Substitutions in a minibinder against a DUF6291 domain-containing protein

The target was a DUF6291 domain-containing protein from Eubacteriales.

Target sequence: MRNEKKSFLIYFDNAPMINGLPPEQRGWLFSALLDYGSRVSRENLTSETALSLYPQLDSQAQMVFRFIASTIDRDTQRWLQRQRAGEERRRTREGERPSSSAACSAQALQEQAERERLRRVLELSKGIQ

Starting binder sequence: SSYYLEITFPGKDLSEESTLILAGFIVTALAKAKGKGLSEEDLKEIKKEAKKLGIDVKVRKDD

Here is the predicted structure of the unmutated complex.
């Protein structure tokens, strides 16, 4: 089994809808989000079917849960895509860059970083008109 | 650009009381962060309280 997703997100823009809830409902919402986020990457669970697991949420809190859960869903899918892409690139390119050339690669990366640094300085000089 | 809190899952179940307390800290921080982000003091307080519960909290920005 691949690494499990270890975190979830709450955007600052969600603050008004969360703050519209009574304090106890905010607590139940956070508990539900923790539980949902920890399950969604490894279970067949959707925000709609999950609501029956969290009976403490009132109707307003359920609406907030659905909105934030959709964000959790999108972030989880993005995370899964990165895991798959990273594994595929590693397998495809592993033979192309053997470990024995790591010293040469480090030098090339250092030179590339220096060029980027110089390019940045030049761009800042142009922006100061 | 959109700022968010990244919140890790705890390694074990939290009590309802602990979850309510942490939720109070996070909601308060989000209310303060309307369009500005969290102050260093606010972030330190949240991280301190979350760490007691095995939760790491970070401020991140969407590109």
């Amino acid at each position: 089994m691949r690494n499990e997703k270890k975190s979830f997100l709450i955007y600052f823009d969600n603050a008004p809808m969360i703050n519209g809830l009574p304090p106890e409902q905010r607590g139940w919402l956070f508990s539900a989000l923790l539980d949902y986020g920890s399950r969604v990457s490894r279970e067949n669970l959707t925000s709609e079917t999950a609501l029956s697991l969290y009976p403490q949420l009132d109707s307003q809190a359920q609406m907030v849960f659905r909105f934030i859960a959709s964000t959790i869903d999108r972030d989880t899918q993005r995370w899964l895509q990165r895991q798959r892409a990273g594994e595929e690139r590693r397998r495809t390119r592993e033979g192309e860059r053997p470990s024995s050339s790591a010293a040469c690669s480090a030098q090339a990366l250092q030179e590339q970083a220096e060029r980027e640094r110089l390019r940045r300085v030049l761009e800042l000089s142009k922006g100061i008109q | 650009s959109s700022y968010y809190l990244e919140i890790t899952f705890p390694g074990k179940d939290l009590s309802e009381e602990s979850t309510l307390i942490l939720a109070g800290f996070i909601v308060t921080a989000l209310a303060k962060a309307k369009g500005k982000g969290l102050s260093e003091e606010d972030l330190k307080e949240i991280k301190k309280e979350a760490k007691k519960l095995g939760i790491d909290v970070k401020v991140r920005k969407d590109d």

All structures and binding outcomes here were predicted by a model, and none was measured in an experiment.

1. I7V/L30A made the binder far less likely to bind, by the model. In the starting design, binder I7 paired its backbone with target F8 and lay against target F8, I10 and F30, while binder L30 reached from a helix to target I10, F12 and A15. The mutant could not be placed reliably. Shortening both side chains probably left this hydrophobic surface poorly covered.

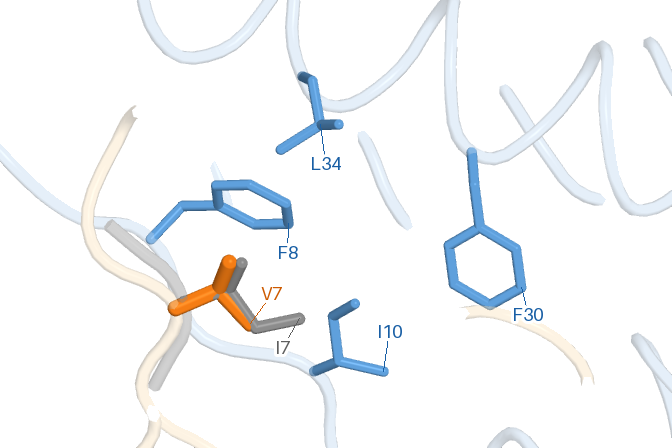
I7V is shown with target F8, I10, F30 and L34, the old side chain in gray, the new one in orange and the target's residues in blue. In every panel, a dashed line is a polar contact in that particular model; a bond that most other predictions lack is treated as absent in the text.

2. With F9L/L22W, predicted binding became far less likely. Binder F9, in a loop, had made a backbone hydrogen bond to target K6 and nestled between target K5 to K8 and the target's helical L34, G37 and S38. Binder L22 had touched target F30. The model found no dependable pose, so it is only an inference that leucine underfilled the first site or tryptophan crowded the second.

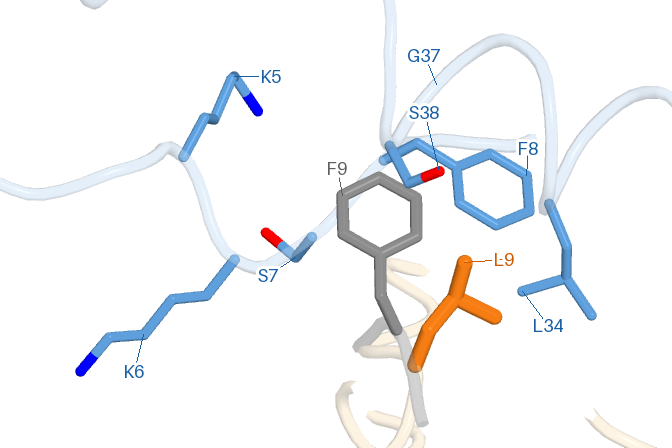
F9L is shown with target K5 to K8, L34, G37 and S38, the mutant laid onto the earlier design's pose.

3. I7R/E16D was also judged far less likely to bind than the starting design, which remained the parent sequence. No trustworthy complex emerged. Arginine would have brought a charge among target F8, I10 and F30, where burial should be costly, and aspartate shortened a side chain of the binder helix that had rested on target W28.

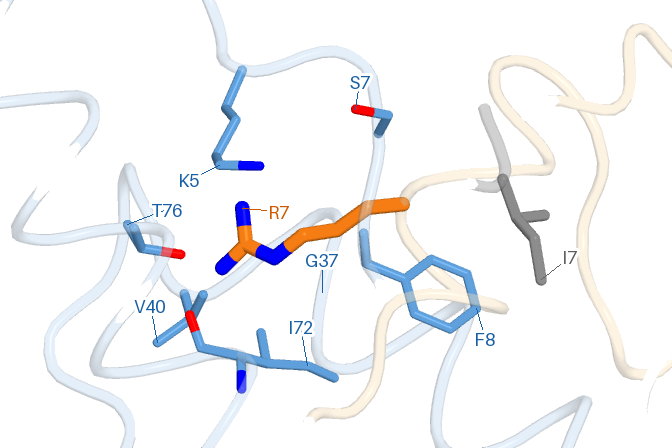
I7R is shown near target S7, F8, G37, V40, I72 and T76, the mutant laid onto the earlier design's pose.

4. L20V/A23G was more likely to bind, according to the model, and became the parent sequence. In the binder helix, L20 had touched target G27, whereas V20 met both target G27 and W28. Binder A23 had rested on target F30, while G23 only grazed target R26, G27 and F30. Farther along, binder V27 gained contact with target F30, and binder T28 formed a hydrogen bond to target R26. The smaller residues may together have let the helices settle closer.

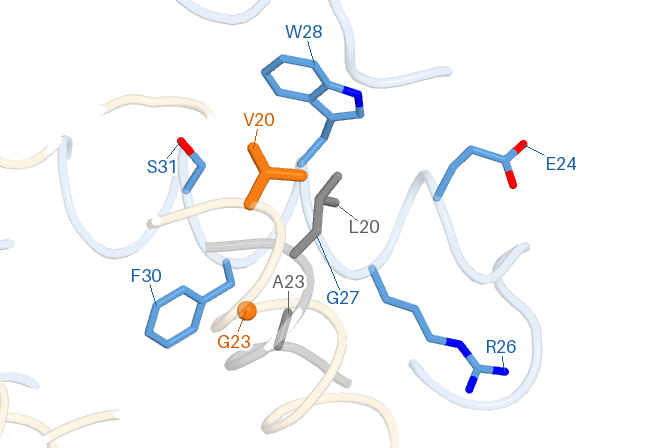
L20V/A23G is shown with target E24, R26, G27, W28, F30 and S31.

5. The model rated F9N/V27E far less likely to bind than the new parent sequence. Binder N9 kept the backbone bond to target K6 and added hydrogen bonds to target S38 and S41, but lost the ring's contacts with target F8, L34 and G37, among others. Binder E27 formed a salt bridge with target R26 while giving up target I18, and the bond from binder T28 to target R26 disappeared. The new polar interactions apparently could not replace the nonpolar burial.

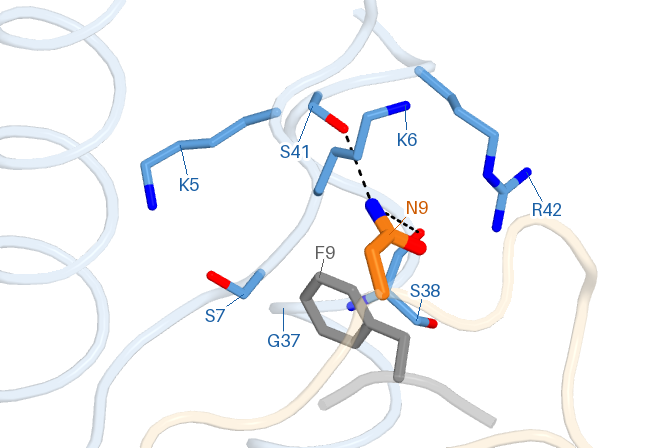
F9N is shown with target K5, K6, S7, G37, S38, S41 and R42.

6. F9Q/L14F sharply lowered the predicted likelihood of binding. Binder Q9 retained the backbone bond to target K6 and both touched and hydrogen bonded to target L34, but covered much less of the site than phenylalanine had. Binder position 14, in a loop, had no steady target contact before or after. Loss of the F9 ring was the more visible explanation, though an indirect effect of F14 could not be excluded.

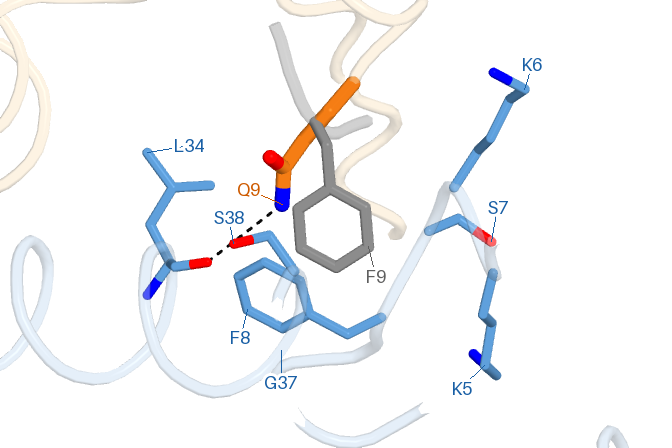
F9Q is shown with target K5 to K8, L34, G37 and S38.

7. F9M/L14F likewise came out far less likely to bind in the model. Binder M9 still reached target F8, L34 and S38, but no longer lay against target K5, S7 or G37, and binder F14 again found no steady partner. This suggested that position 9 needed a broad, rigid ring as well as hydrophobicity, although the accompanying L14F left that uncertain.

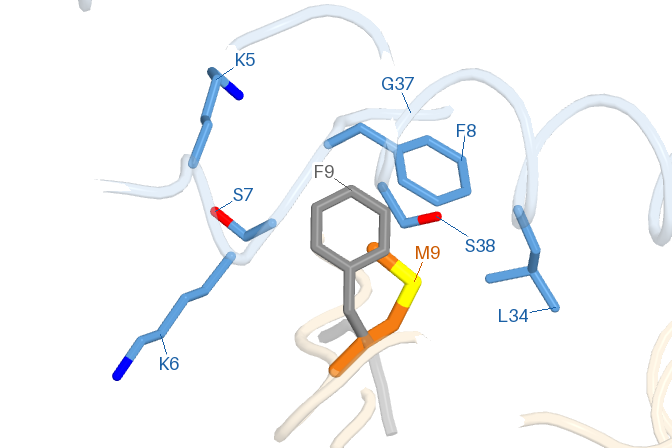
F9M is shown with target K5 to K8, L34, G37 and S38.

8. For L5Y/T19Y, binding was predicted to be far less likely. On the binder strand, Y5 preserved leucine's backbone bond to target I10 and its contact with target F12, though binder L38 lost touch with that phenylalanine. On the binder helix, T19 had met target F30 and S31, whereas Y19 met target L34 instead. Either tyrosine may have been too bulky for its place.

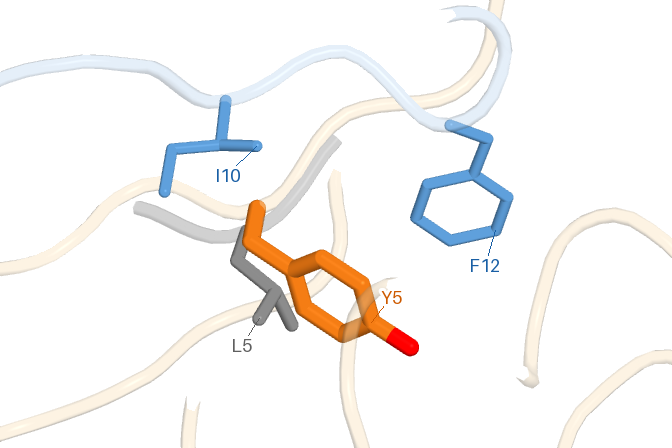
L5Y is shown with target I10 and F12.

9. E16F/V20E was less likely to bind than the parent sequence, by the model. Binder F16 kept the contact with target W28 and extended to target S31, A32, Y54 and Q56. Binder E20 kept valine's contacts with target G27 and W28, and both new residues made backbone hydrogen bonds to target S31. These gains did not explain the decline, though partly burying a charge at position 20 may have carried a cost.

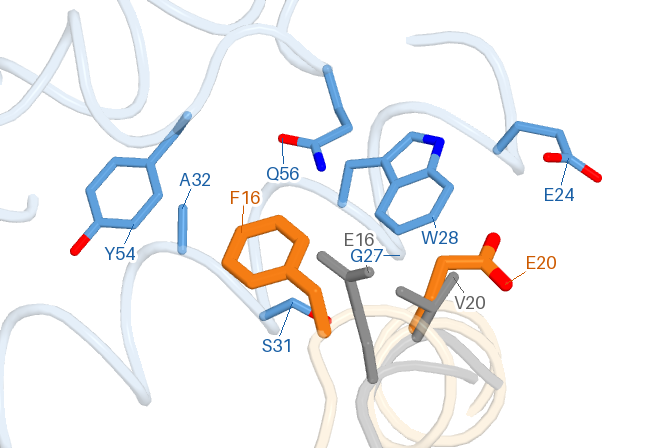
E16F/V20E is shown with target G27, W28, S31, A32, Y54 and Q56.

10. F9Q/L30V reduced the modelled chance of binding. Binder Q9 touched target K6, L34 and S38 but lacked phenylalanine's contacts with target K5, S7, F8 and G37. Binder V30 met target I10 and F12 just as leucine had, while binder D62 lost its hold on target Y11. The contacts pointed more toward position 9 than position 30.

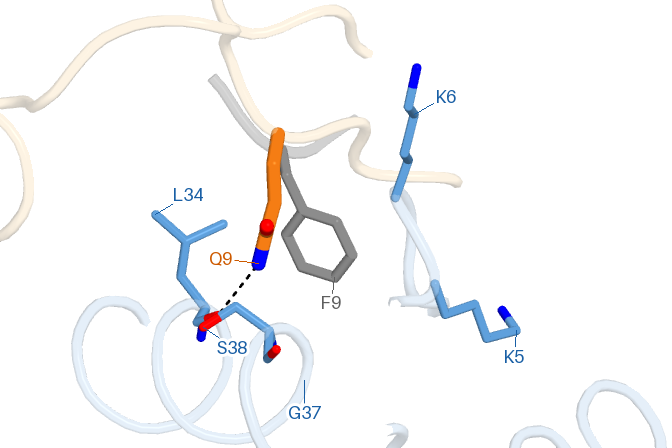
F9Q is shown with target K5, K6, L34, G37 and S38, the old binder laid onto the new pose.

11. Y4F/F9D left the binder far less likely to bind, and the model gave it no reliable placement. Binder Y4 had lain across target L9 and Y11 on the strand, and phenylalanine removed only its hydroxyl. Aspartate at binder position 9 seemed the harsher change, putting a small charged group where a ring had fitted against target F8 and L34.

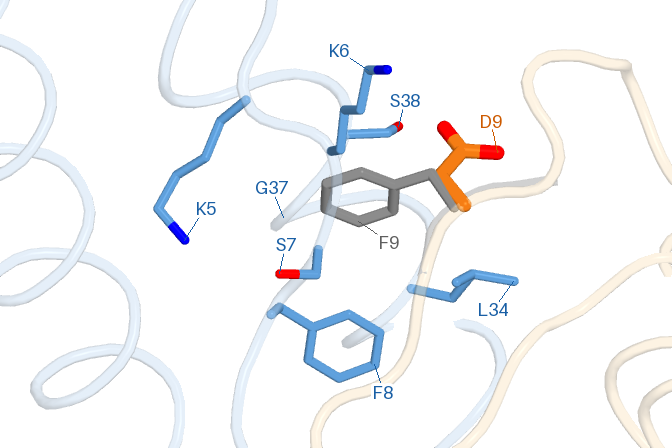
F9D is shown with target K5 to K8, L34, G37 and S38, the mutant laid onto the earlier design's pose.

12. The model found E6V/A31E far less likely to bind. On the binder strand, E6 had hydrogen bonded to target S7 and leaned on target S7 and L9. Valine, whose side chain cannot make that bond, merely brushed target S7 and F8. Binder E31 touched target N19 as alanine had, but the nearby links from binder V27 to target F30 and binder T28 to target R26 were lost. The strand, the helix or both could have been responsible.

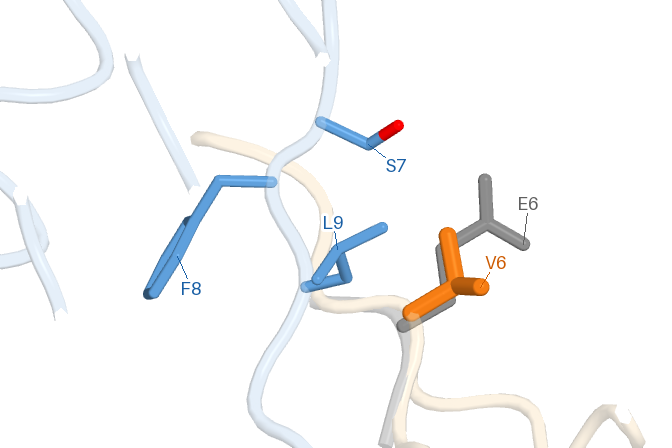
E6V is shown with target S7, F8 and L9.

13. With F9R/G23A, the predicted likelihood of binding fell steeply. Binder R9 kept only the backbone bond to target K6 and contact with target L34. Restoring binder A23 brought back its contact with target F30, while binder V27 lost that residue and binder T28 lost target R26. This reversed gains seen in mutant 4 and fitted the idea that a methyl group held the helices apart, although the same losses occurred in some mutants that kept G23.

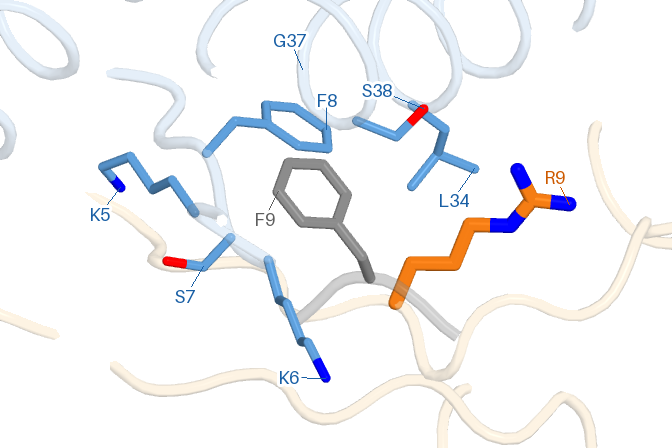
F9R is shown with target K5 to K8, L34, G37 and S38.

14. E16V/L30V was about as likely to bind as the parent sequence, by the model, and was not carried forward. Binder V16 rested on target W28 as glutamate had. Binder V30 kept target F12 but lost target I10, and binder A33 gained contact with target F12. Either both substitutions were tolerated or their effects cancelled.

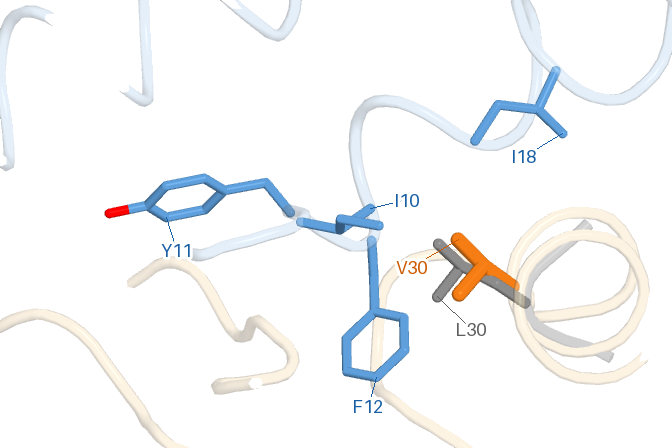
L30V is shown with target I10, Y11, F12 and I18.

15. E16L/G24E raised the predicted likelihood of binding, and both substitutions entered the parent sequence. Binder L16 kept the contact with target W28, offering the indole a nonpolar partner in place of a charged one. Binder G24 had only skimmed target R26 and G27, whereas binder E24 lay against target P23. Leucine and glutamate also favor helices, so a steadier binder helix may have contributed. Neither substitution was tested alone.

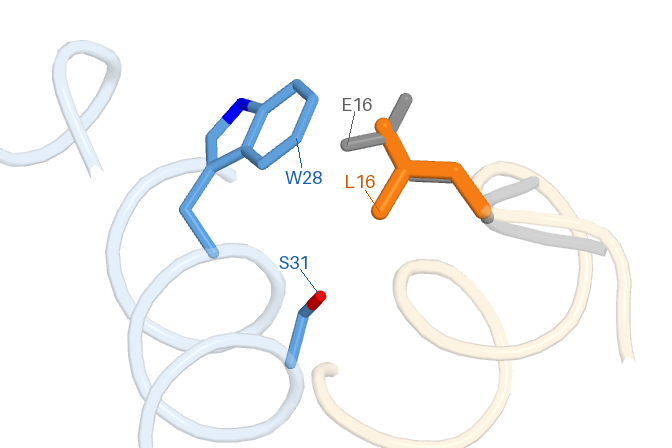
E16L is shown with target W28 and S31, the old binder laid onto the new pose.

16. E6S/E24D was far less likely to bind than this parent sequence, in the model's estimate. Binder S6 lost glutamate's hydrogen bond to target S7 and scarcely reached the target strand, much like valine earlier. Binder D24 exchanged contact with target P23 for a salt bridge to target R26, which lost its bond to binder T28. Glutamate's extra length may have mattered at either position.

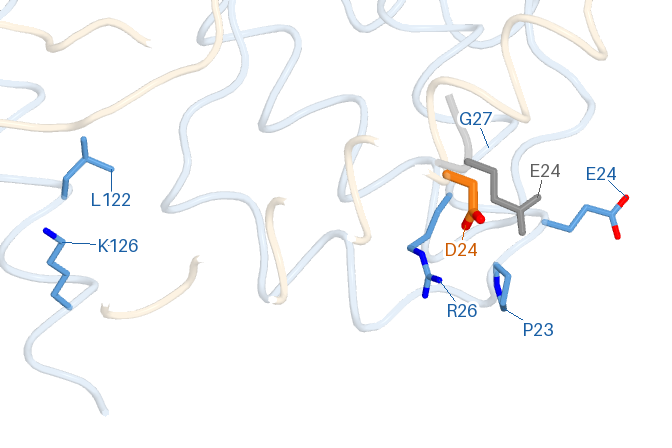
Binder E24D is shown with target P23, E24, R26, G27, L122 and K126.

17. I7F/V27M made binding more likely, by the model, and was kept. Binder F7 preserved isoleucine's backbone bond to target F8 and its contacts with target F8, I10 and F30, now setting a ring among aromatic neighbors. Binder M27 retained valine's contacts with target I18, R26 and F30 and also reached target I10 and L29. The larger side chains plausibly filled this hydrophobic patch more completely, outweighing the lost contacts of binder E6 with target L9 and binder P10 with target L34.

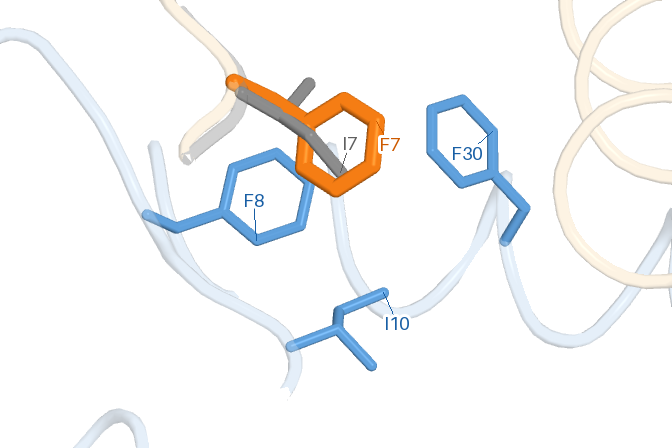
I7F is shown with target F8, I10 and F30.

The best design was mutant 17, which carried I7F/E16L/L20V/A23G/G24E/V27M relative to the start. The model placed it confidently and judged it far more likely to bind than the starting design.

Final binder sequence: SSYYLEFTFPGKDLSLESTVILGEFIMTALAKAKGKGLSEEDLKEIKKEAKKLGIDVKVRKDD

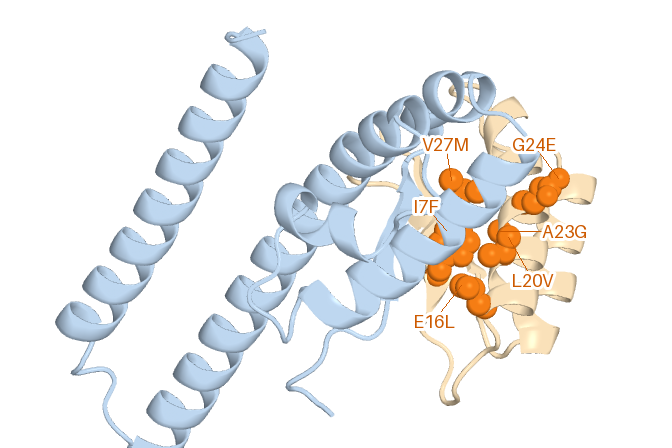
The whole final complex is shown with the target in pale blue, the binder in pale orange and the side chains that differ from the start as orange spheres.

Against this target, the predictions favored a binder strand paired with the target's strand, and a binder helix laid over the adjoining hydrophobic surface. The backbones of binder positions 3, 5, 7 and 9 bonded to target F12, I10, F8 and K6, respectively. The preferred binder side chains there were glutamate at 6 to reach target S7, a large hydrophobic residue at 7 beside target F8 and F30, and phenylalanine at 9 between the target's strand and helix. Along the binder helix, the predictions favored leucine at 16 and valine at 20 against target W28, glycine at 23, glutamate at 24 beside target P23, methionine at 27 reaching target I10, I18 and L29, and leucine or possibly valine at 30 against target F12.

The clearest predicted liability was replacing binder F9, since every mutant that did so fared worse, whether the replacement was aliphatic, polar or charged. The model also disfavored mutants with shorter side chains at binder position 6, valine or arginine at 7, alanine at 30, glutamate at 20, or tyrosines at 5 and 19. Added hydrogen bonds and salt bridges to target R26 were no assurance of better predicted binding. Because substitutions always came in pairs, each preference at a single position remained an inference.